# A minibinder and its mutants against a Bacteroidota nucleotidyl transferase domain protein

The starting design is a 93-residue minibinder that rests two helices against its target, a polymerase nucleotidyl transferase domain-containing protein from Bacteroidota. All structures and binding effects here are predictions; none is measured.

Target sequence: MESLISNHLPEIKNLFKKYDVKEAYLFGSAARNDLKEDSDIDFLINFSNKSDFESYGNNYFDLLYALQDLLKRNVDLLAEETLSNPYLIESINQSKIQLI

Starting design: QKRKVRIRFPDGSEIVLSLEMGAKVAKALGGEEARKALLSLARGRAESVPRRIESGGRVVIELDPEEDEVIVTLKISKSQQNVLKYIAEKYKQ

Modelled complex:
């Protein structure tokens, strides 16, 4: 796990809690300690409440903005229920580190 | 009758969102001018909004005076496109 992430981990966890994230994972280059200067930070999340679609959309984009503002990098924020590519799912599972 | 945001993706597909949700998308992508423009349109202030806004390097808005929709072009990942499409489908319901 890259130091950029571990150094901000308490704040990242607080953002996940604020926006009703039940489970969150770091994956990709930041999880593998292979982060390049221009790399996005990859998170996979699972929201606690998926039945209220207005809250879902608001929480997703507010969380995305907040993570990018905290980390000063673009974030690729994936929602678990939108994954359908089995090769992407397998790649994520090989590198993912559970954060909450 | 409120204006809608039509988001156009590089693969030629499109989704429709409310102006308010479009403003949140623009904010998250660093498009503060686009966000302000979308909120002004939501308040009925179309006369004060430029026809084209390039905002934050990732958001372009085009207002067609003949249409009730705003065309938005985004520079986002395929994964984020999929989340947007999922959100748009849920919003329809």
């Amino acid at each position: 796990m890259e130091s950029l992430i571990s150094n901000h981990l308490p704040e990242i966890k607080n953002l996940f809690k604020k926006y009703d994230v039940k489970e969150a994972y770091l994956f990709g280059s930041a999880a593998r300690n292979d982060l390049k200067e221009d790399s996005d930070i990859d998170f996979l999340i699972n929201f606690s409440n998926k039945s209220d679609f207005e809250s879902y959309g608001n929480n997703y984009f507010d969380l995305l903005y907040a993570l990018q503002d905290l980390l000063k990098r673009n974030v690729d924020l994936l929602a678990e229920e939108t994954l359908s590519n089995p090769y992407l799912i397998e790649s994520i599972n090989q590198s993912k580190i559970q954060l909450i | 009758q409120k204006r809608k945001v039509r988001i156009r993706f590089p693969d030629g597909s499109e989704i429709v969102l409310s102006l308010e949700m479009g403003a949140k998308v623009a904010k998250a992508l660093g498009g503060e001018e686009a966000r302000k423009a979308l909120l002004s349109l939501a308040r009925g202030r179309a006369e004060s909004v430029p026809r084209r806004i390039e905002s934050g390097g990732r958001v372009v808005i085009e207002l067609d005076p003949e249409e009730d929709e705003v065309i938005v072009t985004l520079k986002i990942s395929k994964s984020q496109q999929n989340v947007l499409k999922y959100i748009a489908e849920k919003y329809k319901q």

Binder helix 1 lies along the target helix that carries Phe61. Its Met21, Val25 and Ala28 gather around that ring, while its Lys24 forms a salt bridge with target Asp62 and its Lys27 leans on target Tyr65.

Binder helix 3 supplies a second hydrophobic face. Its Val83 meets target Tyr60, its Leu84 and Ile87 meet target Phe61, its Tyr86 rests on target Tyr56, and its Lys90 and Tyr91 cover target Phe53. At the polar edge, binder Arg58, Ser77 and Gln80 make hydrogen bonds to the target stretch from Asn74 to Asp76. Each mutant is made from the running best and compared with it.

## Mutant 1: p.Arg58Gln

For p.Arg58Gln against this target, the prediction is no appreciable effect. Binder Arg58 sits in a loop and hydrogen-bonds to target Asn74, whereas the shorter, neutral glutamine finds no lasting partner. That bond appears to contribute little in the starting design, which remains the running best.

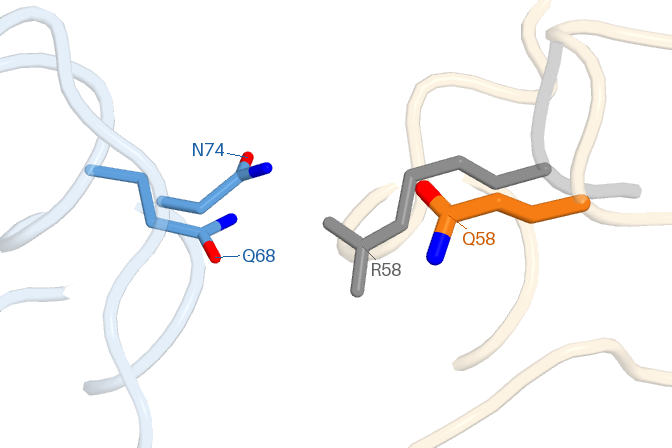
Close-up of p.Arg58Gln near target Gln68 and Asn74, with the old side chain gray, the new one orange and target residues blue. Each close-up shows one of several predicted models, with close polar atoms joined by dashes; the description keeps to bonds found in a majority of the models.

## Mutant 2: p.Ser77Lys/p.Gln80Phe

Our model suggests that p.Ser77Lys/p.Gln80Phe hinders recognition of the target. At binder loop position 77, lysine replaces a hydrogen bond to target Asp76 with packing and adds a salt bridge to target Asp40. In helix 3, phenylalanine touches target Leu64 but cannot make glutamine's hydrogen bond to the backbone of target Val75. The lost bonds may outweigh the gains, though neither mutation is tested alone. Both are dropped.

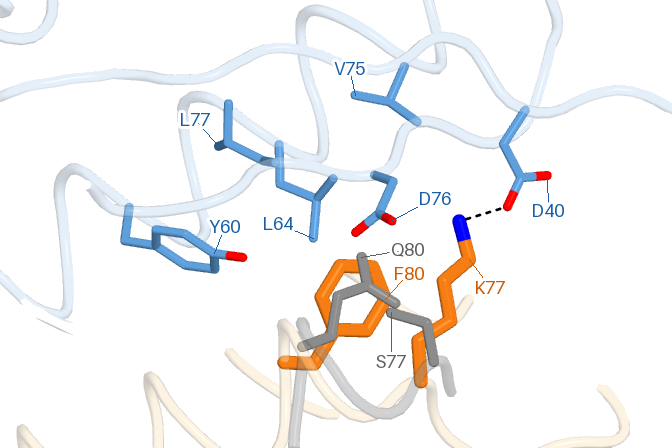
The p.Ser77Lys/p.Gln80Phe pair with target Asp40, Leu64, Val75 and Asp76.

## Mutant 3: p.Lys24Glu/p.Val25Tyr

Where p.Lys24Glu/p.Val25Tyr is made, predicted affinity is preserved. In binder helix 1, position 24 gives up target Asn58 and the salt bridge to Asp62, and position 25 leaves target Phe61. Both new side chains settle against target Phe53, and contacts appear elsewhere, including a hydrogen bond from binder Arg58 to target Tyr65. Gains and losses seem to balance, and the pair is not kept.

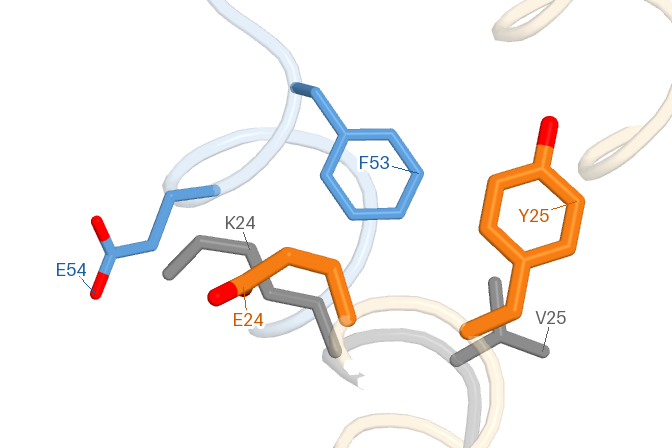
The p.Lys24Glu/p.Val25Tyr pair near target Phe53 and Glu54, with the old binder laid onto the new pose.

## Mutant 4: p.Ile87Ser

Computationally, the binder carrying p.Ile87Ser binds less well than the running best. Isoleucine projects from helix 3 onto target Tyr56, Gly57 and Phe61, while serine touches only target Phe53. Glycine leaves room between the aromatic rings, and a small polar side chain probably covers that space poorly. Isoleucine stays.

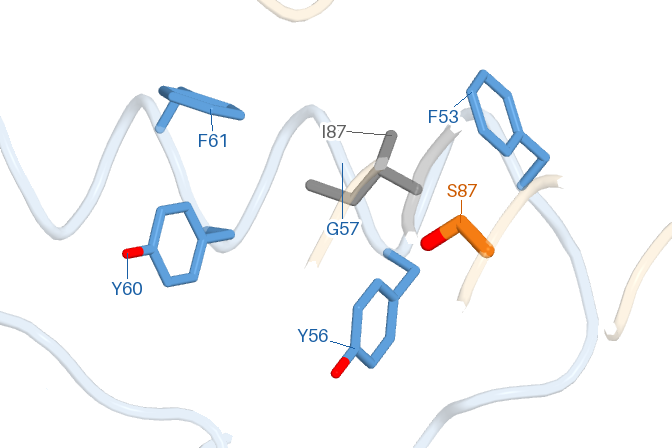
The p.Ile87Ser site among target Phe53, Tyr56, Gly57, Tyr60 and Phe61.

## Mutant 5: p.Leu84Asp

In this binder, p.Leu84Asp sharply reduces predicted binding. Leucine in helix 3 lies against target Phe61. With aspartate, the binder cannot be placed reliably, so no new contacts can be described. The likely cause is the cost of stripping water from a carboxylate to set it against a nonpolar ring. Leucine stays.

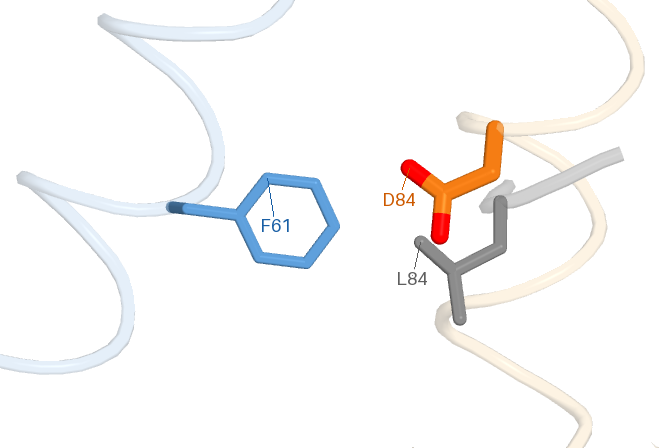
The p.Leu84Asp site beside target Phe61.

## Mutant 6: p.Gln1Met/p.Val59Asn

If the binder acquires p.Gln1Met/p.Val59Asn, the complex is expected to be more stable. Binder position 1 has no persistent target contact before or after. In strand 4, valine has none either, and asparagine only grazes target Asn74.

The clearer gains are nearby: the backbone of binder Gly56 hydrogen-bonds to target Asn74, and binder Arg58 rests on that residue while forming a salt bridge with target Asp40. Asparagine may help arrange this loop, but the effects of the two mutations cannot be separated. Both enter the running best.

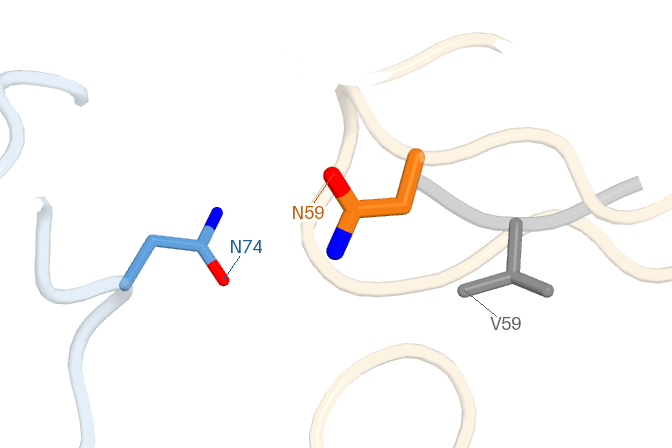
The p.Val59Asn site near target Asn74, with the old binder laid onto the new pose.

## Mutant 7: p.Asn82Gln

The predicted effect of p.Asn82Gln on target binding is neutral. This helix 3 position only brushes target Thr82 with either amide. An extra methylene evidently adds little at the rim of the interface, and the running best is unchanged.

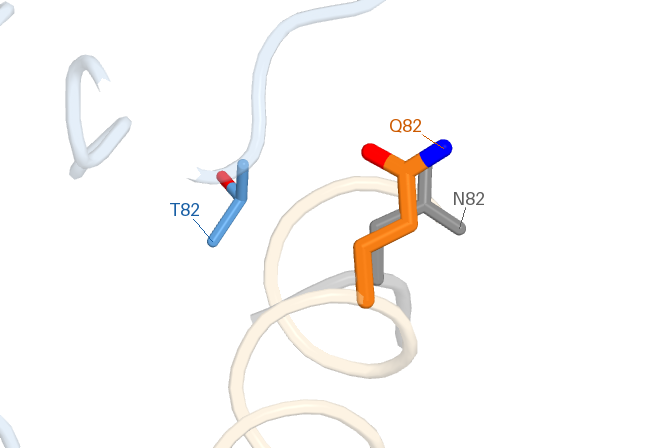
The p.Asn82Gln site beside target Thr82.

## Mutant 8: p.Ala28Glu

Our model suggests that p.Ala28Glu leaves recognition of the target about the same. This helix 1 position still touches target Phe61, but its backbone hydrogen bond moves from target Gln68 to Tyr65, and the new carboxylate lies near the like charge of target Asp62. The pose shifts: binder Lys24 trades target Asp62 for Glu54, and binder Leu29 reaches target Phe61. The rearrangement may offset the repulsion. Alanine stays.

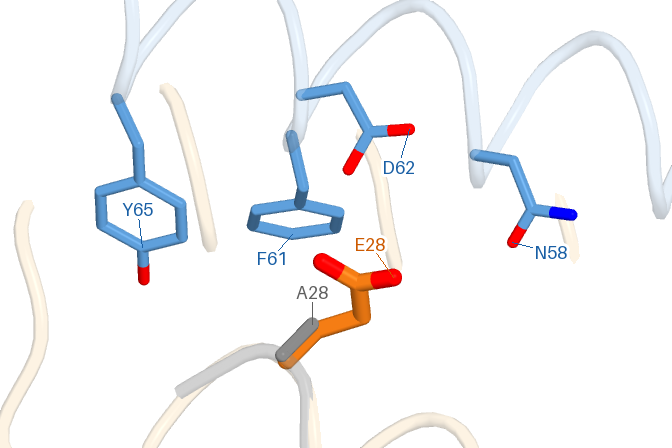
The p.Ala28Glu site near target Phe61, Asp62 and Tyr65, with the old binder laid onto the new pose.

## Mutant 9: p.Ile87Leu/p.Lys90Trp

With p.Ile87Leu/p.Lys90Trp, the binder's modelled affinity slips. In the running best, binder Ile87 touches target Tyr56 and Gly57; leucine adds target Phe53 and Phe61. A turn further along helix 3, tryptophan keeps lysine's contact with target Phe53 and adds target Lys50 and Ser51. These broader contacts do not explain the decline, which cannot be assigned to either mutation alone. Neither is kept.

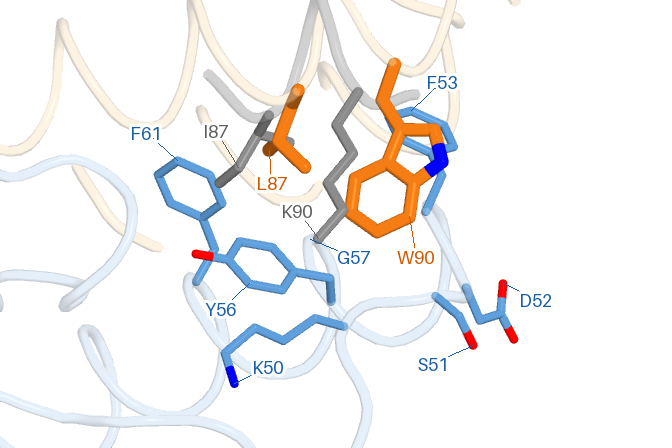
The p.Ile87Leu/p.Lys90Trp pair with target Lys50, Ser51, Phe53, Tyr56, Gly57 and Phe61.

## Mutant 10: p.Tyr86Gln

In the calculation, the binder carrying p.Tyr86Gln compares unfavorably with the running best. Tyrosine on helix 3 spans target Tyr56, Glu81 and Thr82, all of which glutamine merely skims. Binder Ile87 regains target Phe61, but this apparently does not replace the broad packing surface of the ring. Tyrosine stays.

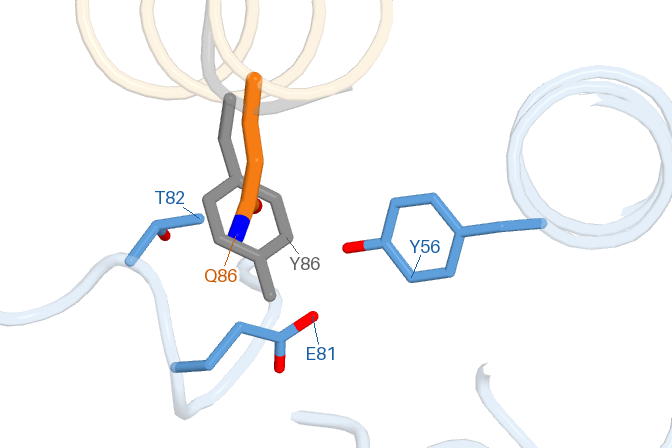
The p.Tyr86Gln site with target Tyr56, Glu81 and Thr82.

## Mutant 11: p.Val25Ser

In this binder, p.Val25Ser makes little difference to computed binding. Serine in helix 1 touches target Phe61 as valine does, and binder Met21 and Ile87 now join it there. Elsewhere, binder Arg58 loses its packing against target Asn74, and binder Ser79 its hydrogen bond to target Asp76. Hydrophobic neighbors may compensate for the smaller side chain. The mutation is not carried forward.

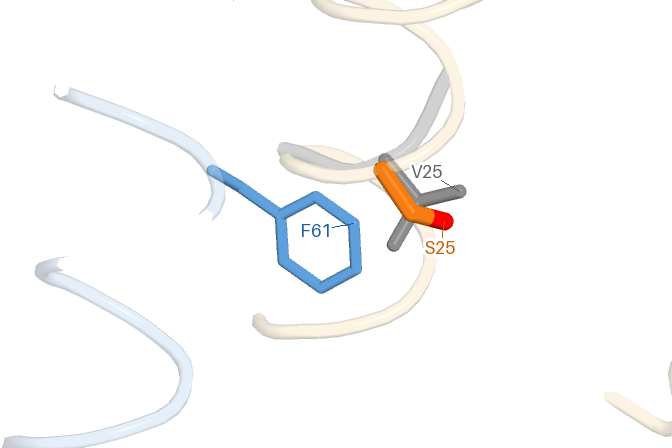
The p.Val25Ser site beside target Phe61.

## Mutant 12: p.Lys90Arg

Assuming the binder acquires p.Lys90Arg, the complex is predicted to be about as stable as before. Arginine preserves the charge and the contact with target Phe53 at this helix 3 position, and adds a hydrogen bond to the backbone of target Lys50. Competition from water may leave that bond worth little. Lysine stays.

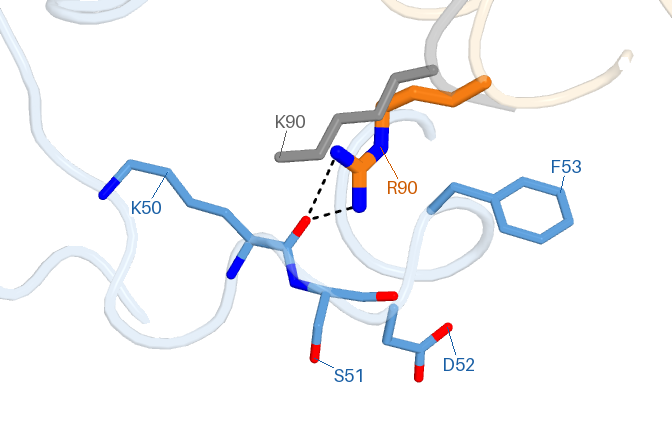
The p.Lys90Arg site with target Lys50, Ser51, Asp52 and Phe53.

## Mutant 13: p.Val83Pro

For p.Val83Pro, the binding prediction is strongly unfavorable. Proline keeps valine's contact with target Tyr60, but binder Met21 leaves target Gly57, and binder Gly56 and Ser77 lose their hydrogen bonds to target Asn74 and Asp76. Proline lacks an amide hydrogen and restricts the backbone, so it may distort helix 3 and unsettle distant contacts. Valine stays.

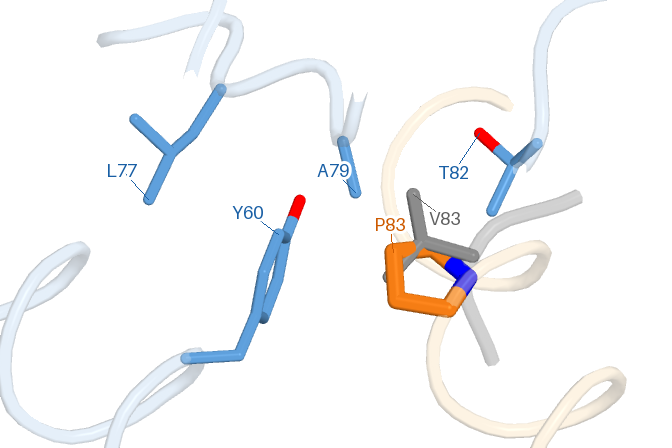
The p.Val83Pro site among target Tyr60, Leu77, Ala79 and Thr82.

## Mutant 14: p.Lys27Trp/p.Val83Tyr

Our model suggests that p.Lys27Trp/p.Val83Tyr greatly hinders recognition of the target. Tryptophan in helix 1 leans on target Tyr65 just as lysine does. In helix 3, where valine meets only target Tyr60, tyrosine also presses against target Tyr56, Phe61 and Ala79. Crowding of a site suited to a small residue is plausible, although the tryptophan may share responsibility. Both are dropped.

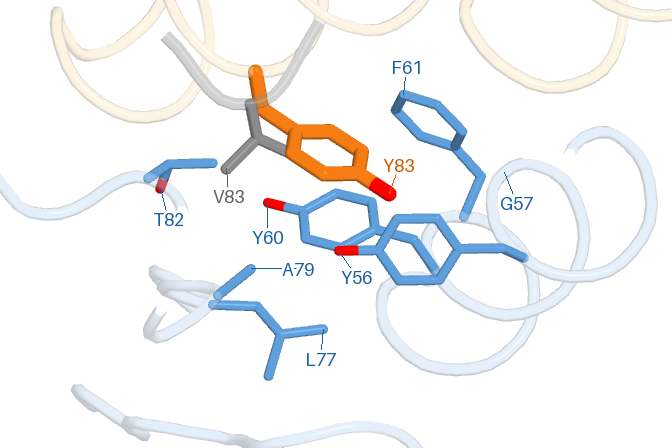
The p.Val83Tyr site among target Tyr56, Tyr60, Phe61 and Ala79.

## Mutant 15: p.Ile87Met

Where p.Ile87Met is made, predicted affinity climbs steeply. Methionine keeps isoleucine's contacts with target Tyr56 and Gly57 and extends to target Phe53. The pose shifts, bringing helix 1 onto the same ring: binder Met21 moves there from target Gly57, and binder Lys24 exchanges target Asn58 and Asp62 for Phe53 and Glu54.

Touching target Phe53 cannot be the whole explanation, since serine and leucine at binder position 87 do so too. A long, unbranched, flexible hydrophobe may fit between the rings in a way that lets both helices settle. This mutant becomes the running best.

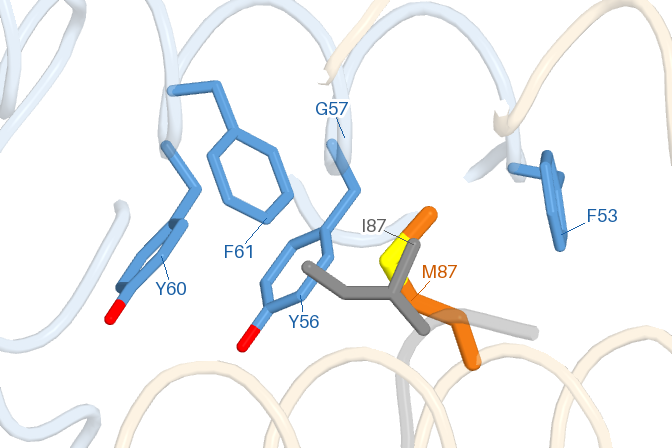
The p.Ile87Met site among target Phe53, Tyr56, Gly57, Tyr60 and Phe61.

## Mutant 16: p.Lys27Gln

Computationally, the binder carrying p.Lys27Gln binds far less well than the running best. Binder Lys27 now scarcely reaches target Asn58, whereas glutamine lies against target Tyr65. Helix 1 returns toward its earlier contacts: binder Lys24 and Val25 leave target Phe53, and the former again pairs with target Asp62. Lysine at position 27 may therefore matter by favoring the shifted arrangement, despite making little direct contact. It stays.

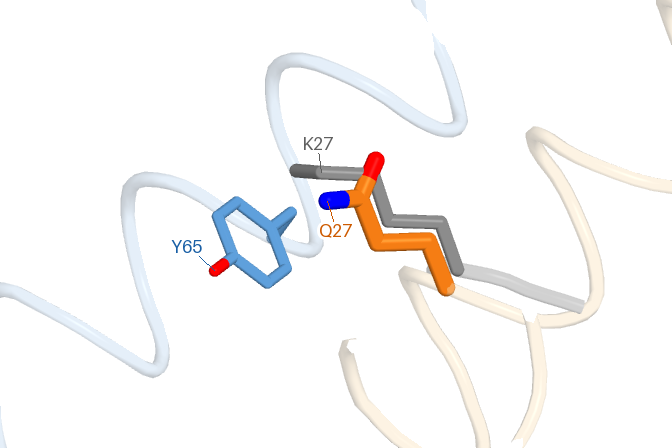
The p.Lys27Gln site near target Tyr65, with the old binder laid onto the new pose.

## Mutant 17: p.Lys24Ala

In this binder, p.Lys24Ala boosts predicted binding. Alanine keeps lysine's contacts with target Phe53 and Glu54, and binder Ala28 gains one with target Gly57. The salt bridge to target Asp62 is already absent in this pose, so a small, helix-favoring residue may let helix 1 sit closer at little cost. The mutation is kept.

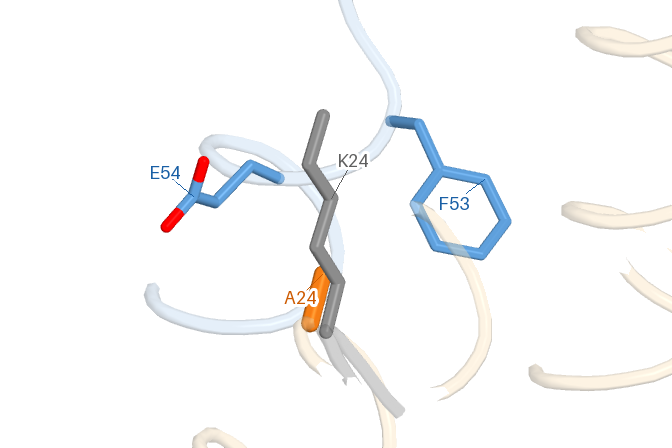
The p.Lys24Ala site beside target Phe53 and Glu54.

## The design with p.Gln1Met/p.Lys24Ala/p.Val59Asn/p.Ile87Met

Mutant 17 is the best overall. Its predicted binding is far better than that of the starting design, and its interface is modelled with confidence.

Final sequence: MKRKVRIRFPDGSEIVLSLEMGAAVAKALGGEEARKALLSLARGRAESVPRRIESGGRNVIELDPEEDEVIVTLKISKSQQNVLKYMAEKYKQ

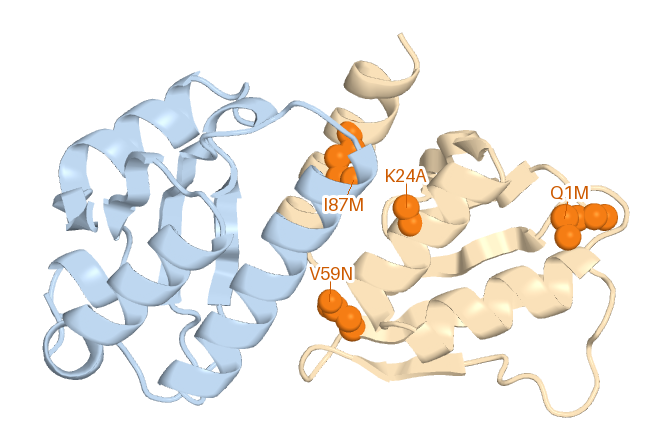
The whole final complex, with the target pale blue, the binder pale orange and side chains that differ from the start as orange spheres.

## What the target wants from a binder

The predictions favor a well-fitted hydrophobic face over target Phe53, Tyr56, Tyr60 and Phe61, carried mainly by binder helix 3. There they favor compact valine at 83, nonpolar leucine at 84, an aromatic ring at 86 and flexible methionine at 87. Once binder helix 1 also engages target Phe53, they favor small alanine at 24 and lysine over glutamine at 27.

Binder positions 25, 28, 58, 82 and 90 each tolerate the single substitution tried, though only in designs with Ile87. At the polar edge, the predictions support keeping binder Ser77 and Gln80 and adding Asn59 together with Met1, in each case on evidence from paired mutations.

They argue against proline at binder position 83, and possibly a bulky ring there, as well as a negative charge at 84 and smaller polar residues at 86 or 87. Extra contacts alone do not reliably improve predicted binding; the fit of both helices around the target's aromatic rings appears to matter more.